# Mutating a nanobody against protein-L-isoaspartate O-methyltransferase

The target was protein-L-isoaspartate O-methyltransferase from a Micrarchaeota archaeon.

Target sequence: MDSDAELVQQLLAGGWIRTERVKKAFLAVDRIFFVPEGARISAYEDYPMPIGYGQTISAPSVVAFMLEELDVQDGAKVLELGTGSGYNAALLSHLAGPKGKIVSVDIVPELTELAKNNLKKYGKAKNASLFSGDGSCGYDEEAPYDRIIVTAGMPYIEGHPLIKQLKADGKLIAPVGSRLHQDLILYSRGAYKKALPVMFVPLIGKCGFPRE

Starting nanobody, numbered sequentially along its chain: QVQLVESGGGLVQAGGSLRLSCAASGRTSSIYVVGWFRQAQGKEREFVATIYWSSGFTYYTNSVKGRFTISRDDATNTVYLQMNSLKPEDTAIYYCAALSVPTNQLELPPEMMSYWGQGTQVTVSS

Predicted complex (target, then binder):
Amino acid sequence: MDSDAELVQQLLAGGWIRTERVKKAFLAVDRIFFVPEGARISAYEDYPMPIGYGQTISAPSVVAFMLEELDVQDGAKVLELGTGSGYNAALLSHLAGPKGKIVSVDIVPELTELAKNNLKKYGKAKNASLFSGDGSCGYDEEAPYDRIIVTAGMPYIEGHPLIKQLKADGKLIAPVGSRLHQDLILYSRGAYKKALPVMFVPLIGKCGFPRE
Amino acid sequence: QVQLVESGGGLVQAGGSLRLSCAASGRTSSIYVVGWFRQAQGKEREFVATIYWSSGFTYYTNSVKGRFTISRDDATNTVYLQMNSLKPEDTAIYYCAALSVPTNQLELPPEMMSYWGQGTQVTVSS
Repeated sequence: MDSDAELVQQLLAGGWIRTERVKKAFLAVDRIFFVPEGARISAYEDYPMPIGYGQTISAPSVVAFMLEELDVQDGAKVLELGTGSGYNAALLSHLAGPKGKIVSVDIVPELTELAKNNLKKYGKAKNASLFSGDGSCGYDEEAPYDRIIVTAGMPYIEGHPLIKQLKADGKLIAPVGSRLHQDLILYSRGAYKKALPVMFVPLIGKCGFPRE
Repeated sequence: QVQLVESGGGLVQAGGSLRLSCAASGRTSSIYVVGWFRQAQGKEREFVATIYWSSGFTYYTNSVKGRFTISRDDATNTVYLQMNSLKPEDTAIYYCAALSVPTNQLELPPEMMSYWGQGTQVTVSS
């Protein structure tokens, strides 16, 4: 509640963090840098927190679960769709290390700018490149990727352009389903695994959901 | 499964107060969020407030912020909605609902809730 270290202990106790690599990433990336100034008293609570524009910084337990399933290796090139506050981008940057690269895309330009400012205050994510635009079909300019993570619900994954942007031995995790019912899907080497039922905001764009 | 039972509805004059209760039973360890929703006659069911089960974090729709308070009694697995400064436009059937899956949304659509109570009528006279 009062510190990043206490949050990590809670995530370990709940089984959300399972590996030393993810534990160290959460300890190194203090969540306080990625929450709004007026919400810092609640920075270490396990719930999605509003960051503006109808978006949230995801609950730490959900972030931990996704990173454990994705298994980001040192040196990895990672695509993130849904930059948000930049919190997950900082975690990915730590996991991938200085030889890795994080490409993060958000359709909301104001969130891209917020994330840039947060990462600057955090100060240790120099290998993260943030872009604004419709990332629902991926970011082909930097493809292929070792890992792809999507933090908003997608209507489909089979035949999706993201699969073609993934290296042959790469992994992807994304929420897939309807606007109302989704499962986190882990894709690896042609296989699709349902990992956890979830209810994420829709990924808006050409290869996502239409704007309502 | 989870069962939810609301109580505490009734008739109240404008400016008055009511406290609604939602008793949760069954597999309450599976609950992520409990929320209050309301449905006025001829209207769609709408989000009012939520409380996150484990953390106690609360979120409110704008029209009730500052007037309504959601809280939880851990000992009895009961969620309360304290409604103050009631207005005629708060007249509705109030429903308790629970969500058993993780979400990154704050205002939850009614269609996404896992379990529902039976509802309790709140009528605010002018």

Nothing was measured in a lab: every structure and every effect below was predicted by computation.

## The center of CDR3

The first round tried N104Y in the binder's CDR3. N104 had rested against target F200 and V201, hydrogen-bonding to the backbones of T151 and V201 and, through its own backbone, to T56. The mutation was predicted to be strongly affinity-reducing and was discarded. The binder could no longer be placed reliably, suggesting that the ring was too bulky for this site.

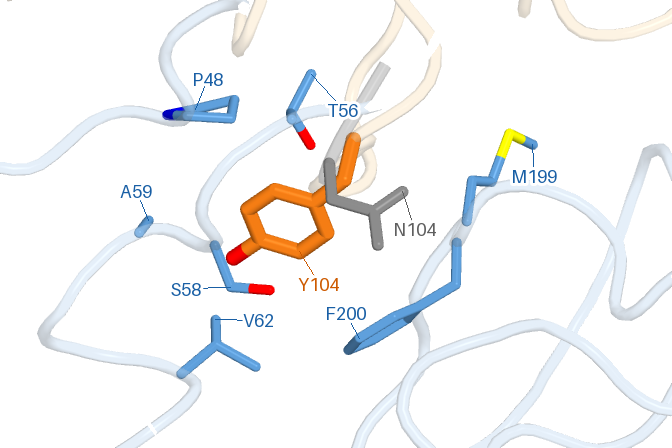
N104Y near target T56, M199 and F200, with the old side chain gray, the new one orange and target residues blue. Only one of the repeated predictions is pictured each time, with dashes for its possible hydrogen bonds; only those that persist from model to model count as bonds in the text.

Round 2 tried P102Y. The proline had touched target L196 and V198 and shared a backbone hydrogen bond with M199. The modelled interaction was reinforced, and this variant became the parent sequence, the best design so far. Tyrosine kept the M199 bond, lay against target A59, V62, V198 and F200, and hydrogen-bonded to the A59 backbone. Its reach probably outweighed the loss of binder N104's bond to target T151.

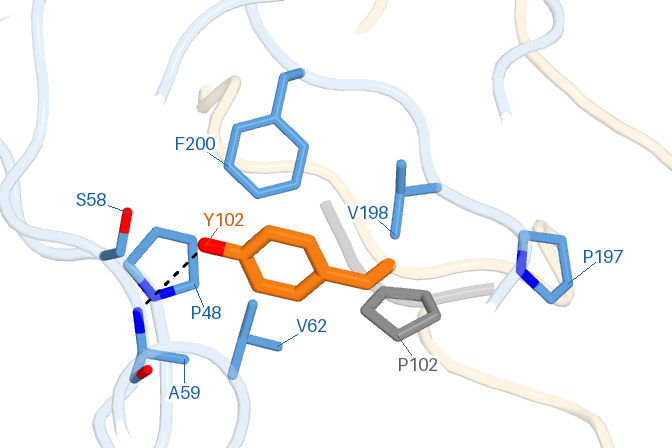
P102Y among target A59, V62, V198 and F200.

## CDR1 and CDR2

Round 3 made V33A in CDR1, where valine had no lasting contact with the target. The computed outcome was flat for binding, and V33 stayed. Alanine made no lasting contact either.

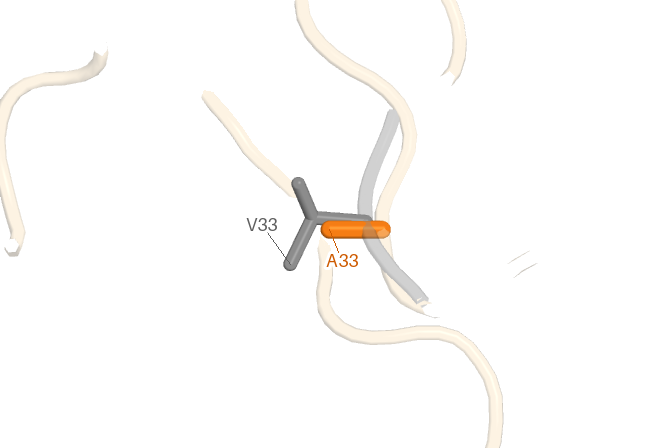
V33A, with no target residue near enough to draw.

Round 4 made F57G, removing a CDR2 ring that had leaned on target Y47. Predicted affinity increased, and the mutation was kept. Glycine only grazed Y47, but binder S55 now touched target D46 and bonded to its backbone, and binder Y59 met target P50. Binder E111 lost target L180. Removing the ring may have let CDR2 settle more favorably.

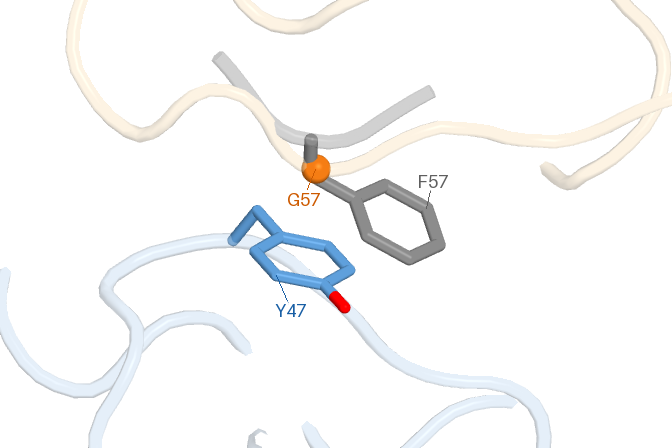
F57G beside target Y47.

## CDR3 and the edges of the interface

Round 5 tried N104S, shortening the side chain that lay against target F200 and V201. It was predicted to be affinity-reducing and was dropped. Serine kept the bonds to target T56 and V201 and added a backbone bond to M199, but no longer packed against V201. Binder Y59 and L106 also lost target P50 and G54, respectively. Serine seemed to offer suitable polarity with too little bulk.

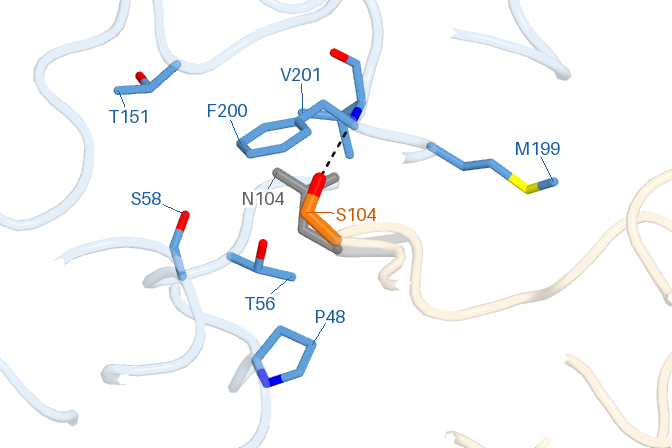
N104S near target T56, F200 and V201.

Round 6 combined S55G/M112Q. In CDR2, S55 had touched and hydrogen-bonded to target D46; in CDR3, M112 had rested on target M199. The predicted interaction was strengthened, and both mutations joined the parent sequence. G55 only brushed target E45 and Y47, whereas Q112 kept the M199 contact, reached target L180 and bonded to its backbone. Binder P109 and E111 also closed onto L180, while T103 stopped packing against target M199. The firmer hold on L180 was a plausible cause, but neither mutation was tested alone.

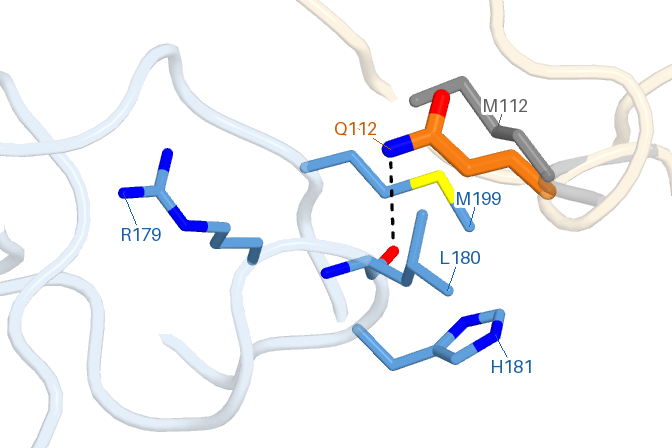
M112Q beside target R179, L180, H181 and M199.

Round 7 repeated N104S in the new parent sequence, where asparagine touched target P48, F200 and V201. The computed outcome was negative for binding, so N104 stayed. Serine preserved the hydrogen bonds but lost that packing, again suggesting that the bonds alone were not enough.

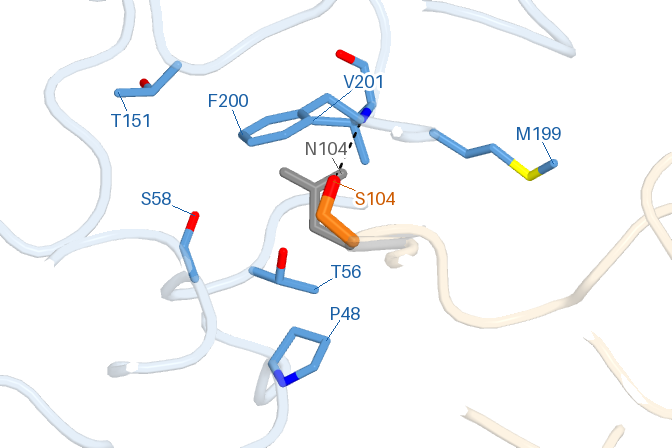
N104S near target P48, F200 and V201.

Round 8 made S54R in CDR2, where serine had only skimmed target D46 and Y47. Predicted affinity was about the same, and the mutation was not adopted. Arginine skimmed the same residues, apparently forming no useful salt bridge with D46.

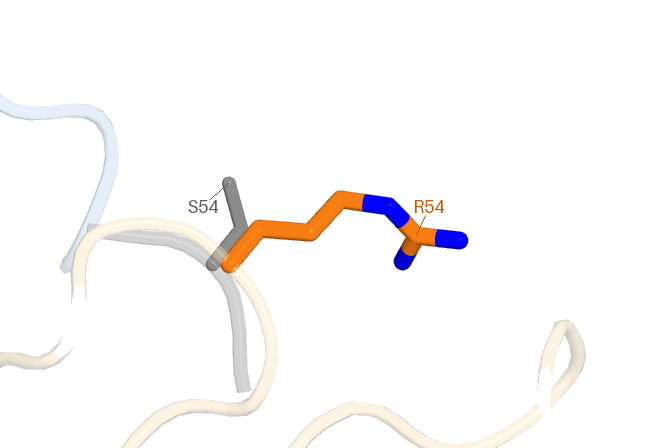
S54R, with no target residue near enough to draw.

Round 9 returned to V33A, at a position still without lasting target contact. This time it was predicted to be affinity-reducing, and it was discarded. Alanine stayed off the target, but CDR3 contacts shifted: binder L99 and V101 lost target M199, V101 also lost V198, and binder T103, Q105 and P109 met M199 instead. V33 may have supported the loop indirectly, in a way that mattered only in this later background.

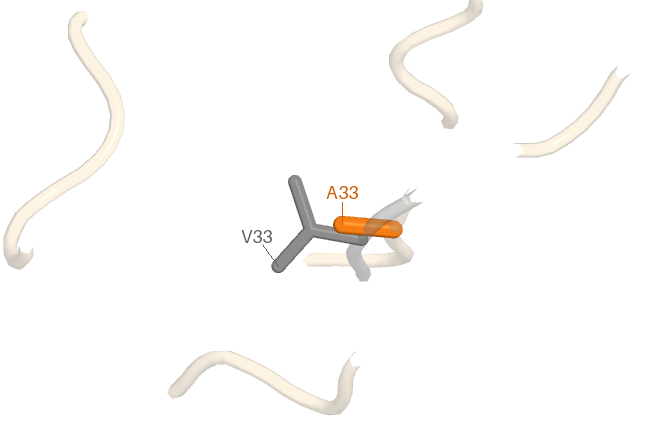
V33A, shown without target residues because none lay close enough.

## CDR3 and the aromatic residues of CDR2

Round 10 tried N104L, replacing the amide that bonded to the backbone of target V201 with a hydrocarbon of similar size. The modelled interaction was severely undermined, and the mutation was dropped. Leucine touched target P48, S58 and F200 but could not make that bond, and binder Y102 lost its A59 bond and F200 contact. Since serine had cost less, polarity probably mattered more here than size.

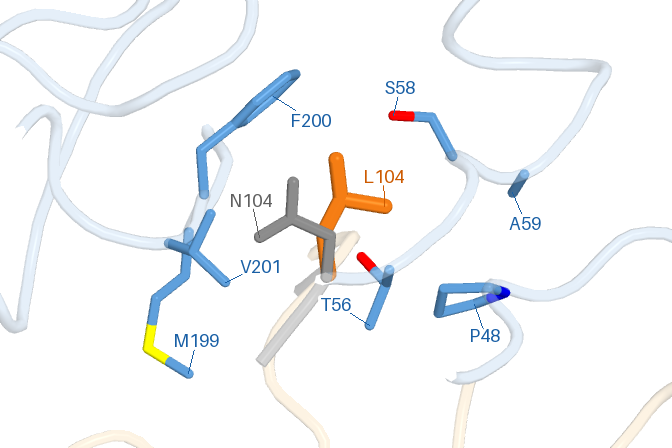
N104L among target P48, S58, F200 and V201.

Round 11 made Y102L. Tyrosine had spanned target P48, A59, V62, V198 and F200. The computed outcome was strongly negative for binding, and Y102 stayed. Leucine kept the backbone bond to target M199 but sat against W16, V62 and L196, with no bond to A59. Hydrophobicity alone apparently could not replace the long ring and its hydroxyl.

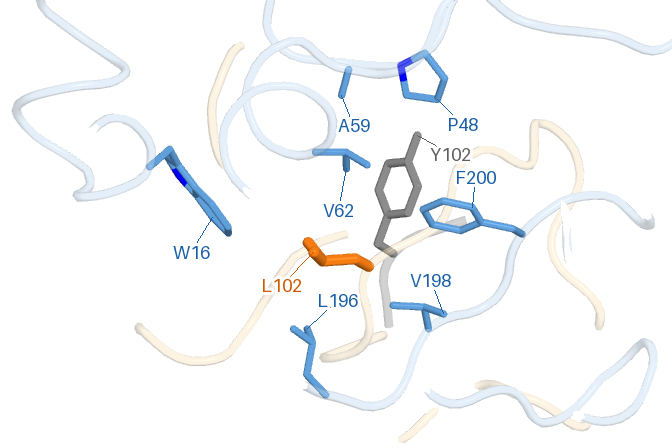
Y102L among target W16, A59, V62 and L196.

Round 12 paired Y59E/N104S. Y59 in CDR2 had rested on target P50, and N104 on P48, F200 and V201. Predicted affinity decreased sharply, and neither mutation was kept. Glutamate hardly reached P50, serine again kept its bonds without the packing, and binder E111 lost target L180. The drop exceeded that for N104S alone, suggesting that the target's proline favored a ring over a charged group.

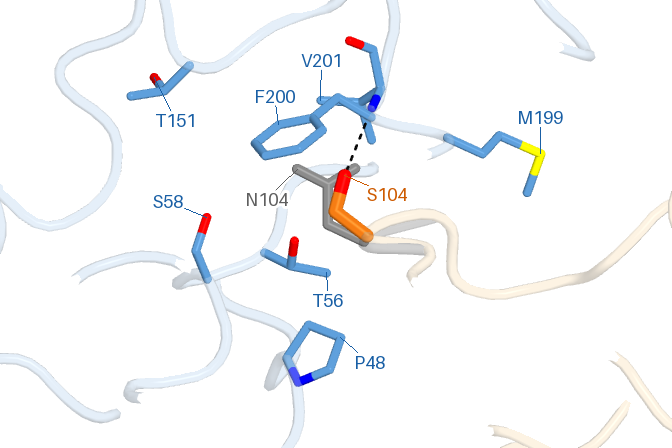
N104S, one of the paired mutations, near target P48, F200 and V201.

Round 13 tried Y52W, enlarging a CDR2 ring that lay against target Y47 and P48. It was predicted to be affinity-reducing and was set aside. Tryptophan touched the same residues, but binder Y59 and L106 lost target P50 and G54. The larger ring may have nudged its neighbors away.

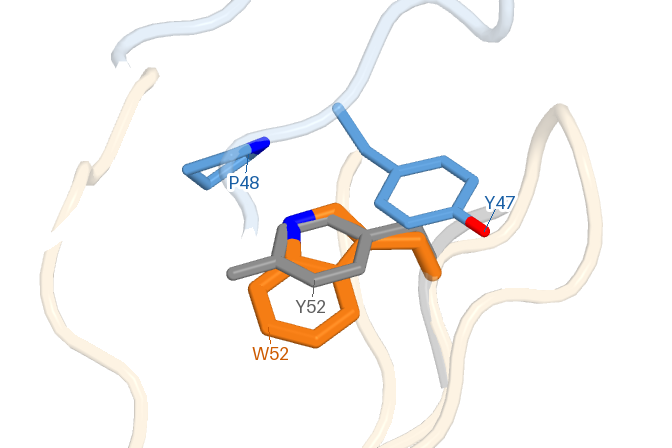
Y52W beside target Y47 and P48.

## CDR3 along target residues 197 to 201

Round 14 made N104I, at the asparagine that hydrogen-bonded to target T56, M199 and V201. The predicted interaction was badly weakened, and the parent sequence stood. No dependable bound arrangement emerged. Isoleucine lacks a polar group and branches close to the backbone, and both features probably suited this site poorly.

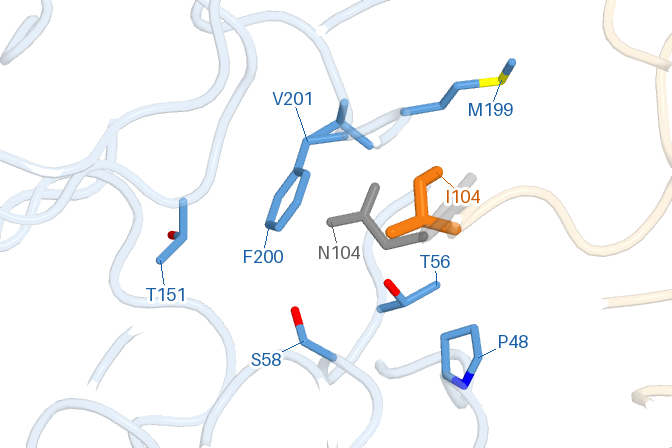
N104I near target T56, M199 and V201.

Round 15 tried L99P, where leucine had leaned on target M199. The computed outcome was strongly negative for binding, and L99 stayed. Proline scarcely reached M199, and binder V101 and N104 lost their packing against target V198 and V201. New contacts from binder Y32 and T103 did not compensate. Proline's restricted backbone may have distorted CDR3.

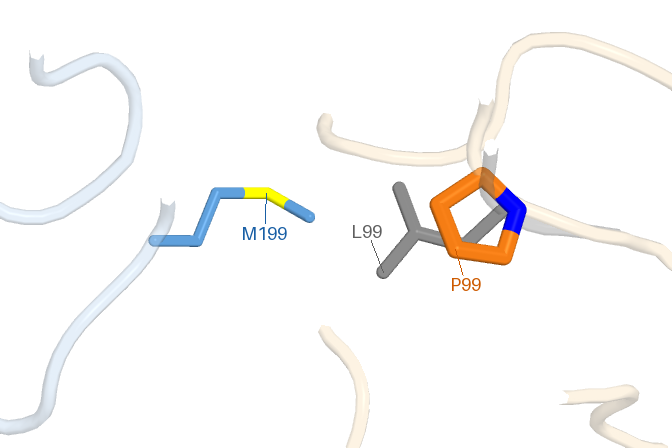
L99P beside target M199.

Round 16 made V101P. Valine had lain along target P197, V198 and M199. Predicted affinity decreased, and the mutation was dropped. Proline kept P197 and M199 but lost V198, perhaps because its rigid ring followed the target's strand less closely.

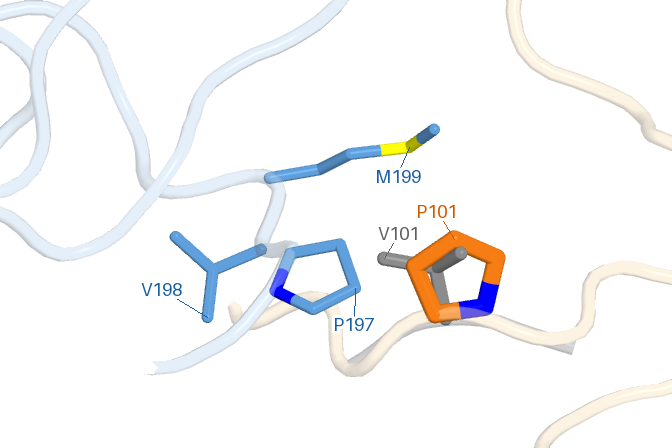
V101P along target P197, V198 and M199.

Round 17 tried Y102N, replacing the ring that bridged target A59, V62, V198 and F200 with a short amide. It was predicted to be affinity-reducing and was not kept. Asparagine retained only the V62 contact and the M199 backbone bond, probably being too short to span the site. Binder N104 regained its bond to target T151 but lost P48. The contacts did not explain why asparagine cost less than leucine.

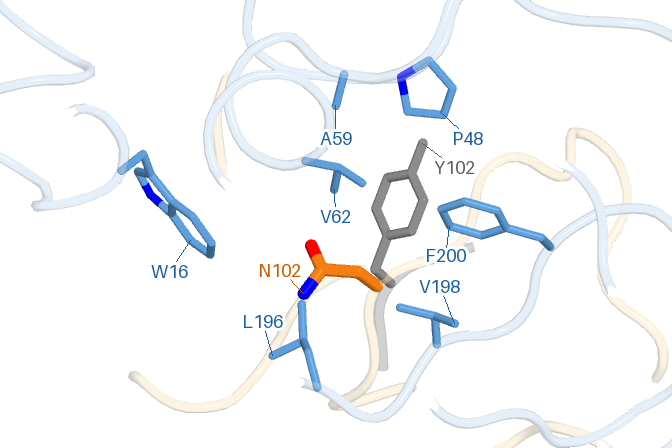
Y102N among target A59, V62, V198 and F200.

## The whole interface

The best design carried S55G/F57G/P102Y/M112Q. It was predicted to bind far better than the starting nanobody, with a confidently modelled interface.

Final sequence: QVQLVESGGGLVQAGGSLRLSCAASGRTSSIYVVGWFRQAQGKEREFVATIYWSGGGTYYTNSVKGRFTISRDDATNTVYLQMNSLKPEDTAIYYCAALSVYTNQLELPPEQMSYWGQGTQVTVSS

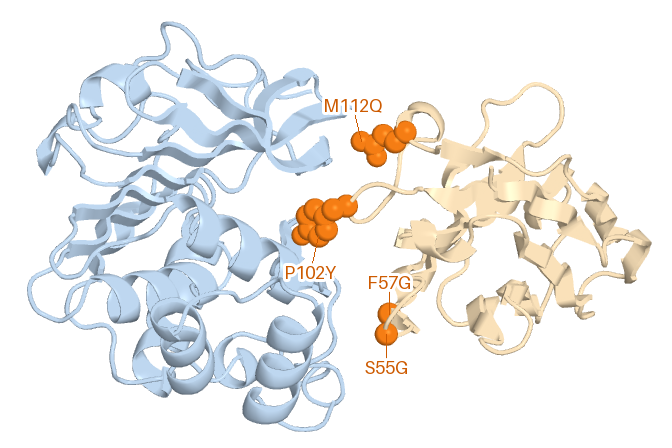
The final complex, with the target pale blue, the binder pale orange and side chains that differ from the start as orange spheres.

The predictions favored a CDR3 that followed target P197 to V201, with binder residues 102 to 105 hydrogen-bonding to the target's backbone. Position 104 did best with asparagine, which combined a polar tip with close packing. Position 102 did best with tyrosine, which covered a hydrophobic patch and reached the backbone of target A59. Aliphatic L99 and V101 lay against target M199.

In CDR2, the predictions favored tyrosines at 52 and 59, facing target Y47, P48 and P50, and glycine over phenylalanine at 57. Binder G55 and Q112 were favored as a pair, with the glutamine engaging target L180. The changes to avoid were smaller, bulkier or nonpolar residues at 104, loss of the ring at 102, proline at 99 or 101, tryptophan at 52 and probably glutamate at 59. Even trimming binder V33, away from the contact surface, could lower predicted affinity.